# Mutating a minibinder against a bacterial ACT domain-containing protein

Target sequence: MKLKQIVISIENSPTRLYNVIKAMGDAGINLRALNLVDTGAFGQLRLLVSDTAKARRILMEMSIPAFVNEVVATEIPDEPGSLANVMLPLLKAGIRIEFMYAYIGSSAGSAVMIFCFSDNDRAIEVLKENGIRILDATIFDIRE

Starting binder: GLSESELEEMGEKLAEELIENFGFDEDDEEIELKFTRKALKMFIYTYLKEKRPDASKEETKKVTDAFIKFLKELAEKNPNIKFILLAD

The predicted pose of the binder on its target:
């Protein structure tokens, strides 16, 4: 029920970011979700892609070391207050959101959010107990 | 905080994970790993920030040094792996 997210660090350079994005597209890799965070000294790029192993090999060939961690994708109604309704049971269970970002794509009546929790396995249990749908790699057509 | 041996093991594990991407399921594939020390430091810092946010600057350096040491050792043992530490 967890997805593999690629994480890289890039120098603050528009050219470096562009070259990474172009290389993914040239290799036929779709970007399912991404998040770029400025750490001050460099940028941290989080990528959820259609082919994780291939993307990591391309990054390595570009001399960009990458690691993979686990994230959770949830379907959230596209209505006022829905994210707060998802967050409340997690808060009551003492589970923090380490980071989150939105999935690239459209979904009629629903949004898809990517989370990393302080305890992903407990978070999955809490979300399921509260009727929140968790999406896996097959739904996203992700080759891991 | 982690002990010296735990920091070293983390560096080793990360080096192995970095290499696992390469297709040793493909015949005689040669792997060339070329990184600057700066790129490897940024990589280790980012990893530790997510896994061990309390890690000190000194602990980060120890993991980085272990990671580089182990990559060199893997390249020495495996003729299909070449590791080049580029100048910054």
């Amino acid at each position: 029920m967890k997805l593999k997210q690629i994480v890289i660090s890039i120098e603050n350079s528009p050219t470096r970011l562009y070259n990474v994005i172009k290389a993914m597209g040239d290799a036929g890799i779709n970007l399912r979700a991404l998040n770029l965070v400025d750490t001050g000294a460099f940028g941290q790029l989080r990528l959820l892609v259609s082919d994780t192993a291939k993307a990591r090999r391309i990054l390595m060939e570009m001399s960009i070391p990458a690691f993979v961690n686990e994230v959770v994708a949830t379907e959230i109604p596209d209505e006022p207050g829905s994210l707060a309704n998802v967050m409340l049971p997690l808060l009551k269970a003492g589970i923090r959101i380490e980071f989150m970002y939105a999935y690239i794509g459209s979904s009629a009546g629903s949004a898809v959010m990517i989370f990393c929790f302080s305890d992903n396995d407990r978070a999955i249990e809490v979300l399921k107990e509260n009727g929140i749908r968790i999406l896996d790699a097959t739904i996203f057509d992700i080759r891991e | 905080g982690l002990s010296e041996s735990e920091l070293e093991e983390m560096g080793e594990k990360l080096a192995e994970e970095l290499i696992e991407n390469f297709g040793f399921d493909e015949d005689d594939e040669e792997i060339e790993l070329k990184f600057t020390r700066k790129a490897l430091k940024m990589f280790i810092y980012t990893y530790l920030k997510e896994k061990r946010p309390d890690a000190s600057k000194e602990e980060t350096k120890k993991v980085t040094d272990a990671f580089i040491k182990f990559l060199k050792e893997l390249a020495e043992k495996n003729p299909n792996i070449k590791f080049i530490l580029l100048a910054d």

Every structure and binding outcome here comes from computation, not experiment.

## Mutant 1: Leu18→Val, Phe43→Leu, Thr46→Trp

How do two smaller side chains and one much larger one compare with the starting binder, our reference?

Result: Predicted affinity decreases. The reference rests Leu18 on target Met60 and Phe43 on target Pro65, Ala66 and Phe67, while Thr46 hydrogen-bonds to target Ser9. The mutant cannot be placed reliably, so lost packing and crowding by tryptophan are only possible explanations.

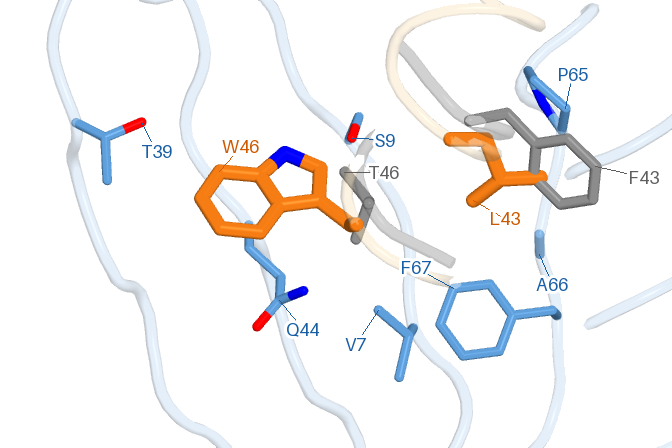
Thr46→Trp and Phe43→Leu near target Ser9, Pro65 and Phe67, with old side chains gray, new ones orange and target residues blue. Only one of the repeated predictions is pictured each time, with dashes for its possible hydrogen bonds; the description keeps to bonds found in a majority of the models.

## Mutant 2: Tyr45→His, Tyr47→Phe, Glu50→Gln

What happens when the binder's second helix gives up two hydroxyls and a charge?

Result: The set is predicted to be neutral. His45 still touches target Phe42, and Phe47 still touches target Phe67. Gln50 keeps the hydrogen bond to target Asn69 but loses the one to Gln44 and the salt bridge to Arg46, suggesting that these two links are dispensable.

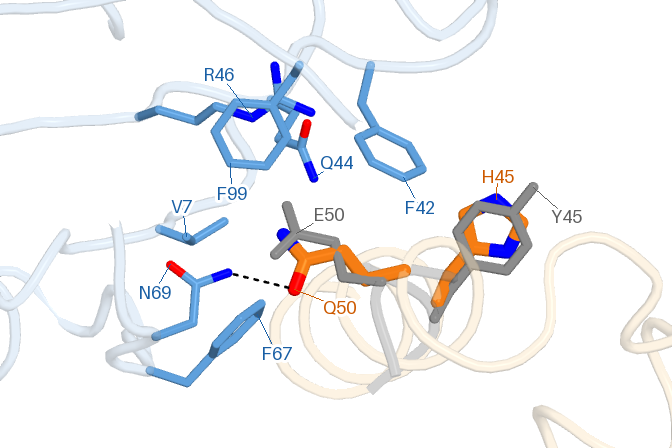
Glu50→Gln and Tyr45→His beside target Phe42, Gln44, Arg46 and Asn69.

## Mutant 3: Phe35→Val, Met42→Ile, Glu50→His

How do two beta-branched residues and a histidine fare?

Result: The mutant scores far below the reference. Phe35, on the binder's first strand, had covered target Met60, Ser63, Ile64 and Pro65, and Met42 had touched target Glu11 and Phe42. With no dependable pose, the drop cannot be traced to one mutation.

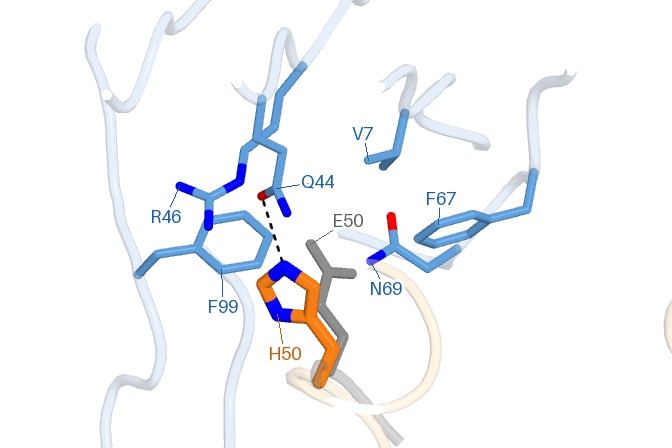
Glu50→His near target Gln44, Arg46 and Phe67.

## Mutant 4: Asn21→Asp, Phe35→Ile, Tyr47→Leu

What if an acid enters the first helix while two rings become aliphatic?

Result: This combination is predicted to diminish binding. Asn21 originally lies against target Arg56, a plausible partner for aspartate, but the new pose is too uncertain to show any pairing. It is equally unclear what replaces the rings' packing on target Pro65 and Phe67.

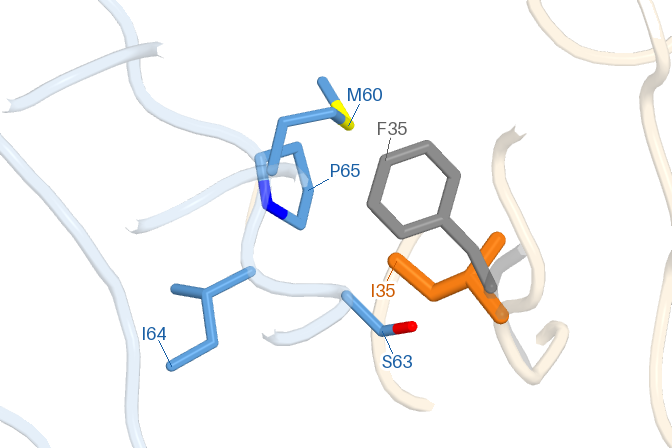
Phe35→Ile beside target Met60, Ser63, Ile64 and Pro65.

## Mutant 5: Phe35→Met, Tyr45→Val, Glu50→Ile

How do aliphatic residues do in place of two rings and an acid?

Result: The mutant ranks lower. Valine has less reach than the tyrosine that met target Phe42, and isoleucine cannot make Glu50's polar bonds. Whether either matters is unresolved, because no trustworthy pose emerges.

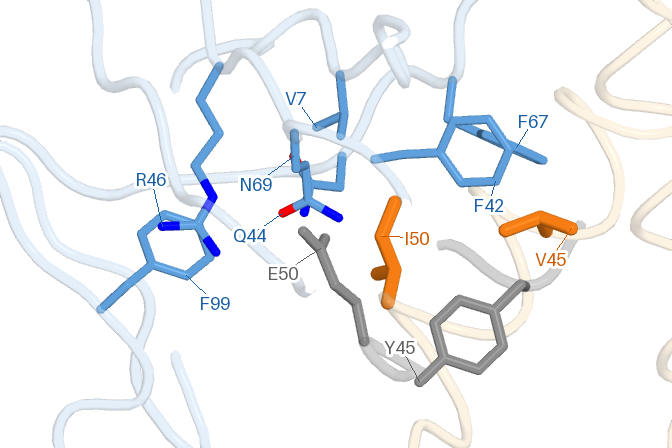
Glu50→Ile and Tyr45→Val near target Phe42, Arg46 and Phe67.

## Mutant 6: Phe22→Tyr, Leu33→Gln, Tyr47→Phe

What comes of adding one hydroxyl, removing another and making a strand residue polar?

Result: Predicted affinity falls. Phe22 and Leu33 both packed against target Met60. Tyr22 loses steady contact, while Gln33 stays and adds a hydrogen bond to that methionine's backbone. Phe47 behaves as in mutant 2, so the cost probably lies in more polar surroundings for Met60.

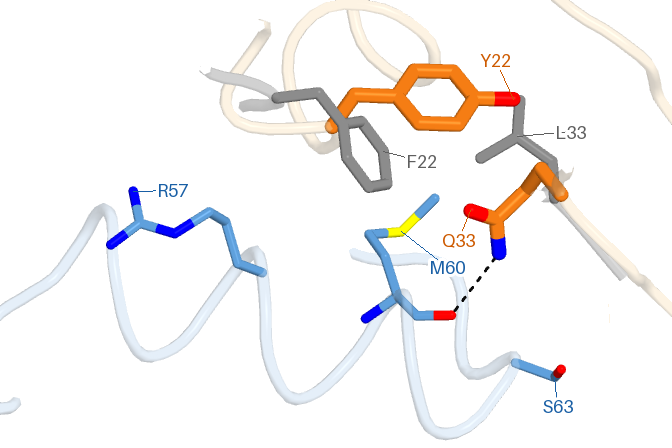
Leu33→Gln and Phe22→Tyr around target Met60.

## Mutant 7: Phe35→Leu, Leu40→Phe, Tyr47→Asn

What if leucine and phenylalanine trade places and a tyrosine becomes a small amide?

Result: The mutant is predicted to be strongly deleterious. Phe35 and Leu40 shared target Pro65, and Tyr47 lay against target Phe67. Asparagine offers little surface for that ring, though without a reliable pose this explanation is a guess.

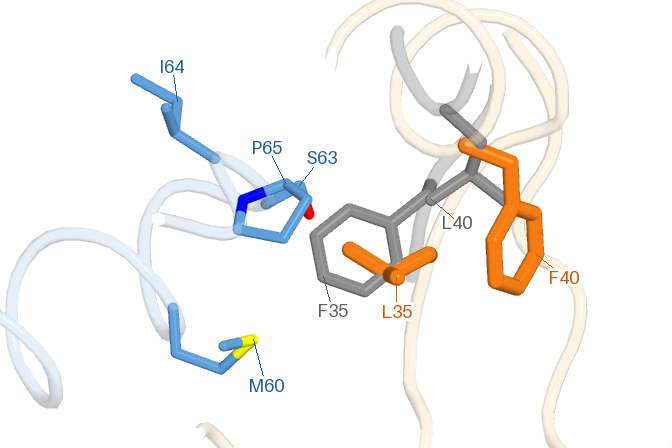
Phe35→Leu and Leu40→Phe near target Ile64 and Pro65.

## Mutant 8: Leu33→Met, Phe35→Leu, Phe43→Tyr

Do three conservative substitutions move the ranking?

Result: The mutant scores about level with the reference. Met33 keeps target Met60, and Tyr43 preserves the packing along target Pro65 to Phe67. Leu35 loses target Ile64 but holds Met60, Ser63 and Pro65. Position 35 apparently does not require a ring.

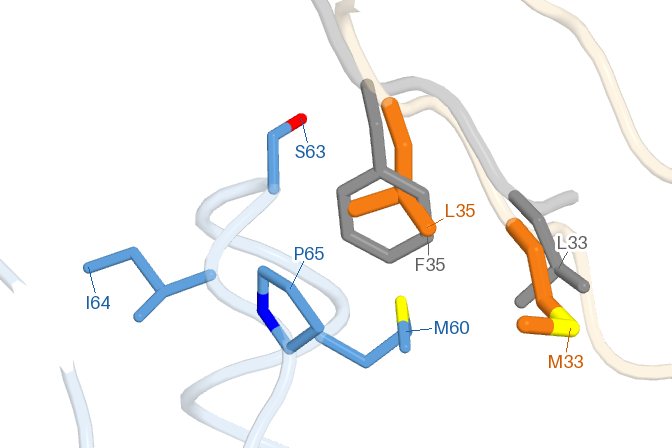
Phe35→Leu and Leu33→Met beside target Met60, Ser63 and Pro65.

## Mutant 9: Asn21→Asp, Phe43→Tyr, Glu50→Ile

What follows when the first helix gains an acid and the second swaps one for isoleucine, alongside a new tyrosine?

Result: Predicted affinity is essentially unchanged. Asp21 touches target Arg56 without forming a salt bridge, and Tyr43 packs as phenylalanine did. Ile50 gives up its polar bonds and rests on target Val7 and Phe67, while binder Lys51 picks up target Asn69. These gains may offset the losses.

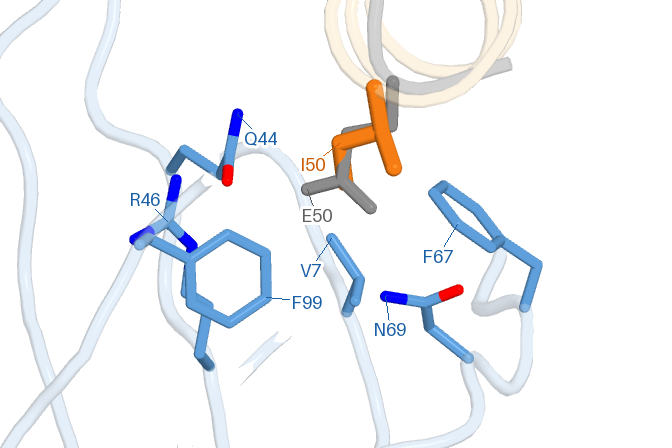
Glu50→Ile near target Val7, Arg46 and Phe67.

## Mutant 10: Lys34→Gln, Phe35→Gln, Phe43→Tyr

How do neighboring glutamines on the strand combine with tyrosine at 43?

Result: The mutant scores below the reference. Gln34 keeps the backbone hydrogen bond to target Ser63, and Tyr43 retains its partners. Gln35 loses target Met60 and Ile64, making a polar group on this greasy patch the likeliest cause.

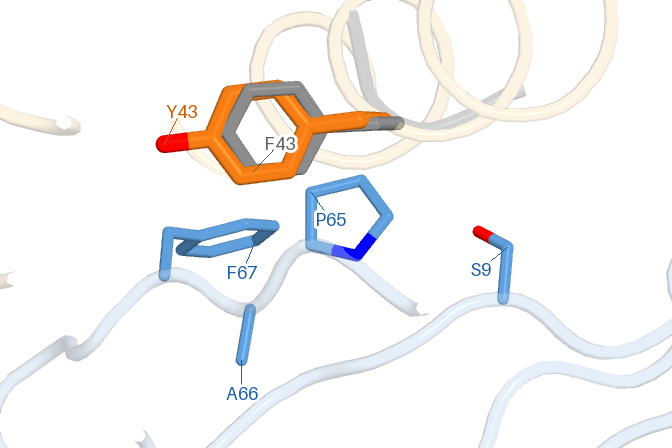
Phe43→Tyr beside target Pro65, Ala66 and Phe67.

## Mutant 11: Leu18→Tyr, Lys34→Ile, Tyr47→Ala

What if the first helix gains a ring, the second loses one and the strand drops a charge?

Result: These mutations are predicted to be deleterious. The binder docks differently, with Tyr18 leaving target Met60 for Ser9, Phe42 and Pro65. Ile34 touches target Met60 instead of bonding to Ser63, and Ala47 no longer reaches target Phe67. The new contacts seem not to repay those lost.

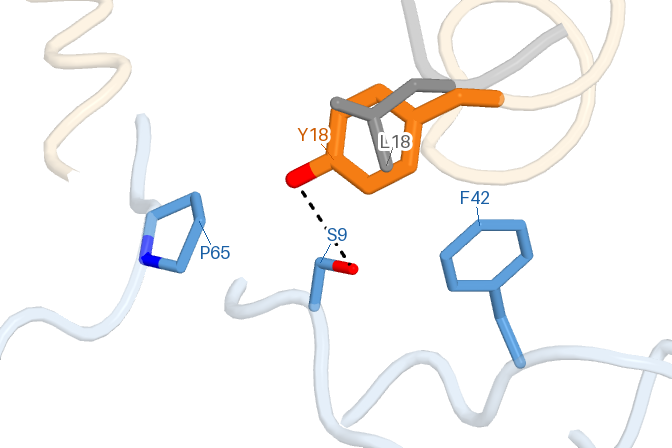
Leu18→Tyr near target Ser9, Phe42 and Pro65, with the old binder laid onto the new pose.

## Mutant 12: Leu33→Asn, Phe35→His, Lys38→His

How does a more polar strand fare with a histidine in the second helix?

Result: It ranks lower. Asn33 still touches target Met60, but His35 loses target Met60 and Ile64, as glutamine did. His38 replaces a salt bridge to target Glu11 with a hydrogen bond and touches target Phe42. Thinner hydrophobic packing and the lost charge pair could both contribute.

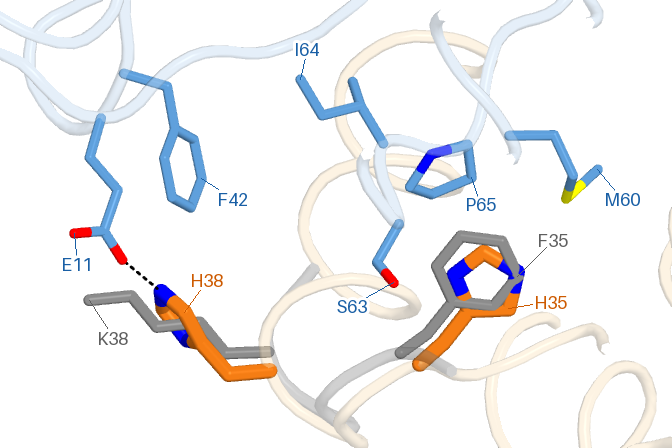
Phe35→His and Lys38→His near target Glu11, Phe42 and Pro65.

## Mutant 13: Phe35→Val, Lys49→Glu, Lys51→Leu

What does replacing two helix lysines do alongside valine at 35?

Result: The ranking barely moves. Val35 has no stable target contact, and Glu49 remains peripheral. However, Leu51 now meets target Phe67, and binder Glu17 engages target Arg56, Phe67 and Val68. Gains there may compensate for the strand's lost contacts.

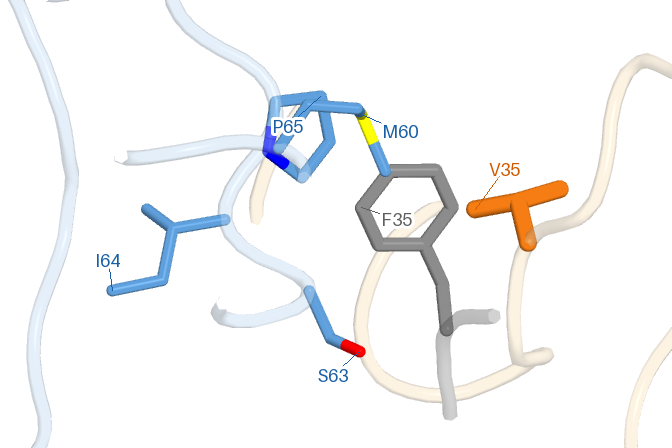
Phe35→Val near target Met60, Ser63 and Pro65.

## Mutant 14: Phe22→Met, Phe35→Val, Leu40→Trp

What is the effect of redistributing hydrophobic bulk?

Result: The change is predicted to be neutral. Met22 keeps target Met60, Trp40 keeps target Pro65, and Val35 reaches only target Ser63 and Pro65. A new salt bridge between binder Asp25 and target Arg57 may help balance the smaller valine.

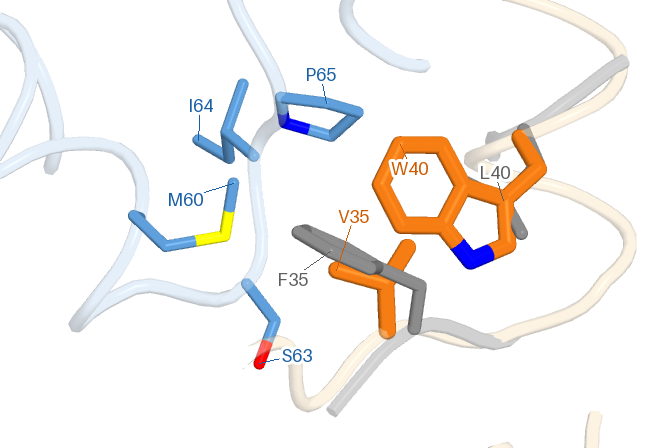
Phe35→Val and Leu40→Trp beside target Ser63 and Pro65.

## Mutant 15: Glu17→Asn, Asn21→Phe, Met42→Leu

What happens when the first helix loses a charge and gains a ring, with leucine at 42?

Result: Predicted affinity increases, and this mutant becomes the reference. Where Asn21 touched only target Arg56, Phe21 nestles among target Ile6, Arg56, Leu59, Ala66 and Val68. The pose shifts, bringing Asn17 onto target Phe67 and Phe22 onto target Arg56, Leu59 and Pro65. Leu42 packs against target Ser9 but loses the backbone bond to it. Filling a largely hydrophobic pocket plausibly drives the gain, although Phe21 is not tested alone.

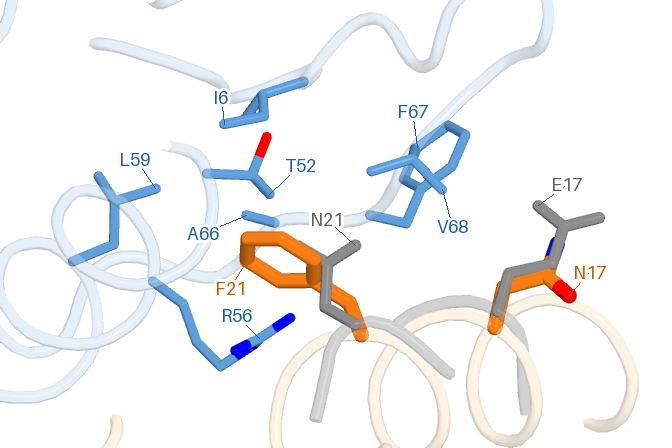
Asn21→Phe and Glu17→Asn near target Ile6, Arg56, Leu59 and Phe67, with the old binder laid onto the new pose.

## Mutant 16: Leu18→Ala, Phe21→His, Phe35→Trp

How does the new reference respond to a smaller residue at 18 and different rings at 21 and 35?

Result: Predicted affinity decreases sharply. Ala18 loses target Pro65. His21 keeps the backbone hydrogen bond to target Arg56 but none of phenylalanine's packing, and Trp35 exchanges target Ile64 for Met60. The pattern suggests that the first helix depends on hydrophobic filling, which a polar ring supplies poorly.

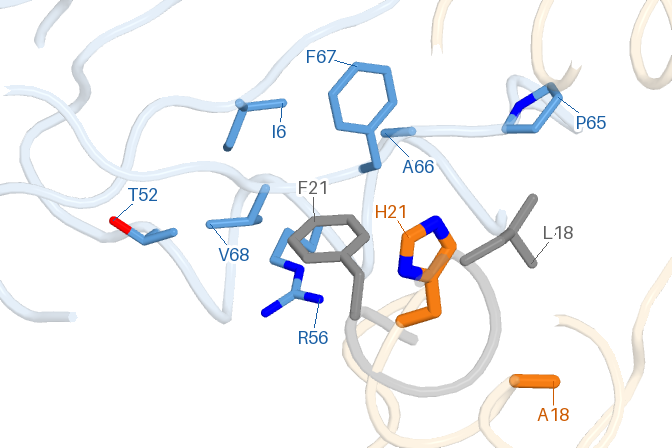
Phe21→His and Leu18→Ala near target Ile6, Arg56, Pro65 and Val68.

## Mutant 17: Phe22→Leu, Lys34→Glu, Leu86→Asn

What about leucine at 22, a charge reversal on the strand and a polar residue near the C-terminus?

Result: The mutant ranks far lower. In the reference, Phe22 spans target Arg56, Leu59, Met60, Pro65 and Ala66, Lys34 bonds to target Ser63 through its backbone, and Leu86 only grazes that serine. Leucine may underfill the site at 22, but the uncertain pose leaves this open.

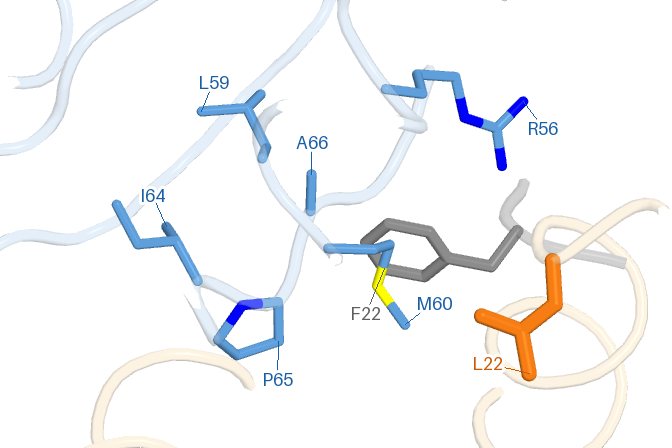
Phe22→Leu beside target Leu59, Met60 and Pro65.

## Mutant 18: Phe22→Glu, Lys34→Asn, Ala39→Phe

What if phenylalanine moves from 22 to 39, leaving an acid behind, and Lys34 becomes an amide?

Result: The set is predicted to diminish binding. Glu22 only brushes target Met60, and Asn34 loses target Ser63. Phe39 extends beyond target Pro65 to Met60 and Ser63, but the pose shifts and Phe21 loses target Ile6 and Leu59. A charge at 22 probably suits this nonpolar surface badly.

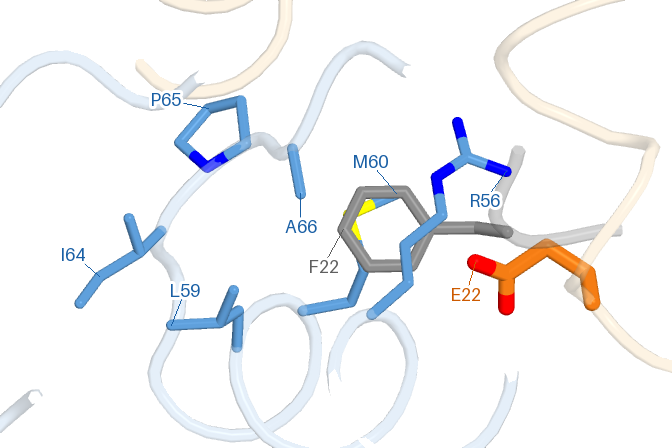
Phe22→Glu near target Arg56, Leu59 and Met60.

## Mutant 19: Phe24→Glu, Ala39→Ser, Leu42→Ser

How do an acid in the loop and two serines in the second helix compare?

Result: The mutant is predicted to boost binding and becomes the reference. Phe24 barely reached target Arg56, whereas Glu24 forms salt bridges with target Lys4 and Arg56. Ser39 stays on target Pro65. Ser42 loses target Glu11 but hydrogen-bonds to target Ser9 through both backbone and side chain, while binder Thr46 gives up its bond there. Better polar pairing may explain the gain, though no mutation is isolated.

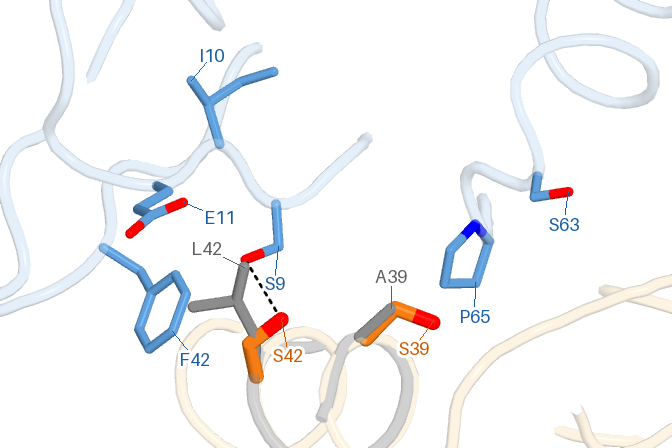
Leu42→Ser and Ala39→Ser near target Ser9, Phe42 and Pro65.

## The final design

Mutant 19 is the best overall, scoring far above the start with a confidently predicted interface. It carries Glu17→Asn, Asn21→Phe, Phe24→Glu, Ala39→Ser and Met42→Ser, the last by way of leucine.

Final sequence: GLSESELEEMGEKLAENLIEFFGEDEDDEEIELKFTRKSLKSFIYTYLKEKRPDASKEETKKVTDAFIKFLKELAEKNPNIKFILLAD

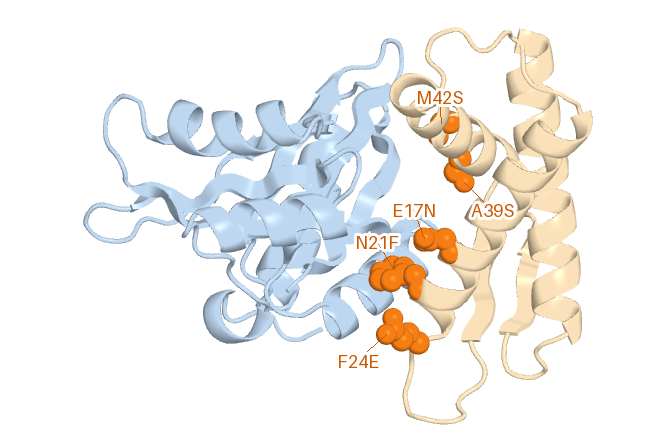
The final complex, with the target pale blue, the binder pale orange and side chains that differ from the start as orange spheres.

## What the target wants from a binder

The predictions favor a hydrophobic center, with the caveat that mutations were always tested in groups. Binder Phe21 fills the pocket around target Ile6, Leu59 and Val68, Phe22 covers target Leu59 and Met60, and Leu18 rests on target Pro65. Aromatic residues at 43 and 47 suit the target's Pro65 to Phe67 stretch, with either phenylalanine or tyrosine tolerated.

On the binder's strand, nonpolar residues are favored at 33 and 35, though the size at 35 can vary, and the backbone of 34 pairs with target Ser63. At the edges, the top-ranked design places an acid at 24 for target Lys4 and Arg56, and serine at 42 for target Ser9. Position 50 accepts glutamate, glutamine or isoleucine.

The predictions argue against polar replacements at 21, 22, 33 and 35 that thin the hydrophobic packing, and against shrinking 18 or 47.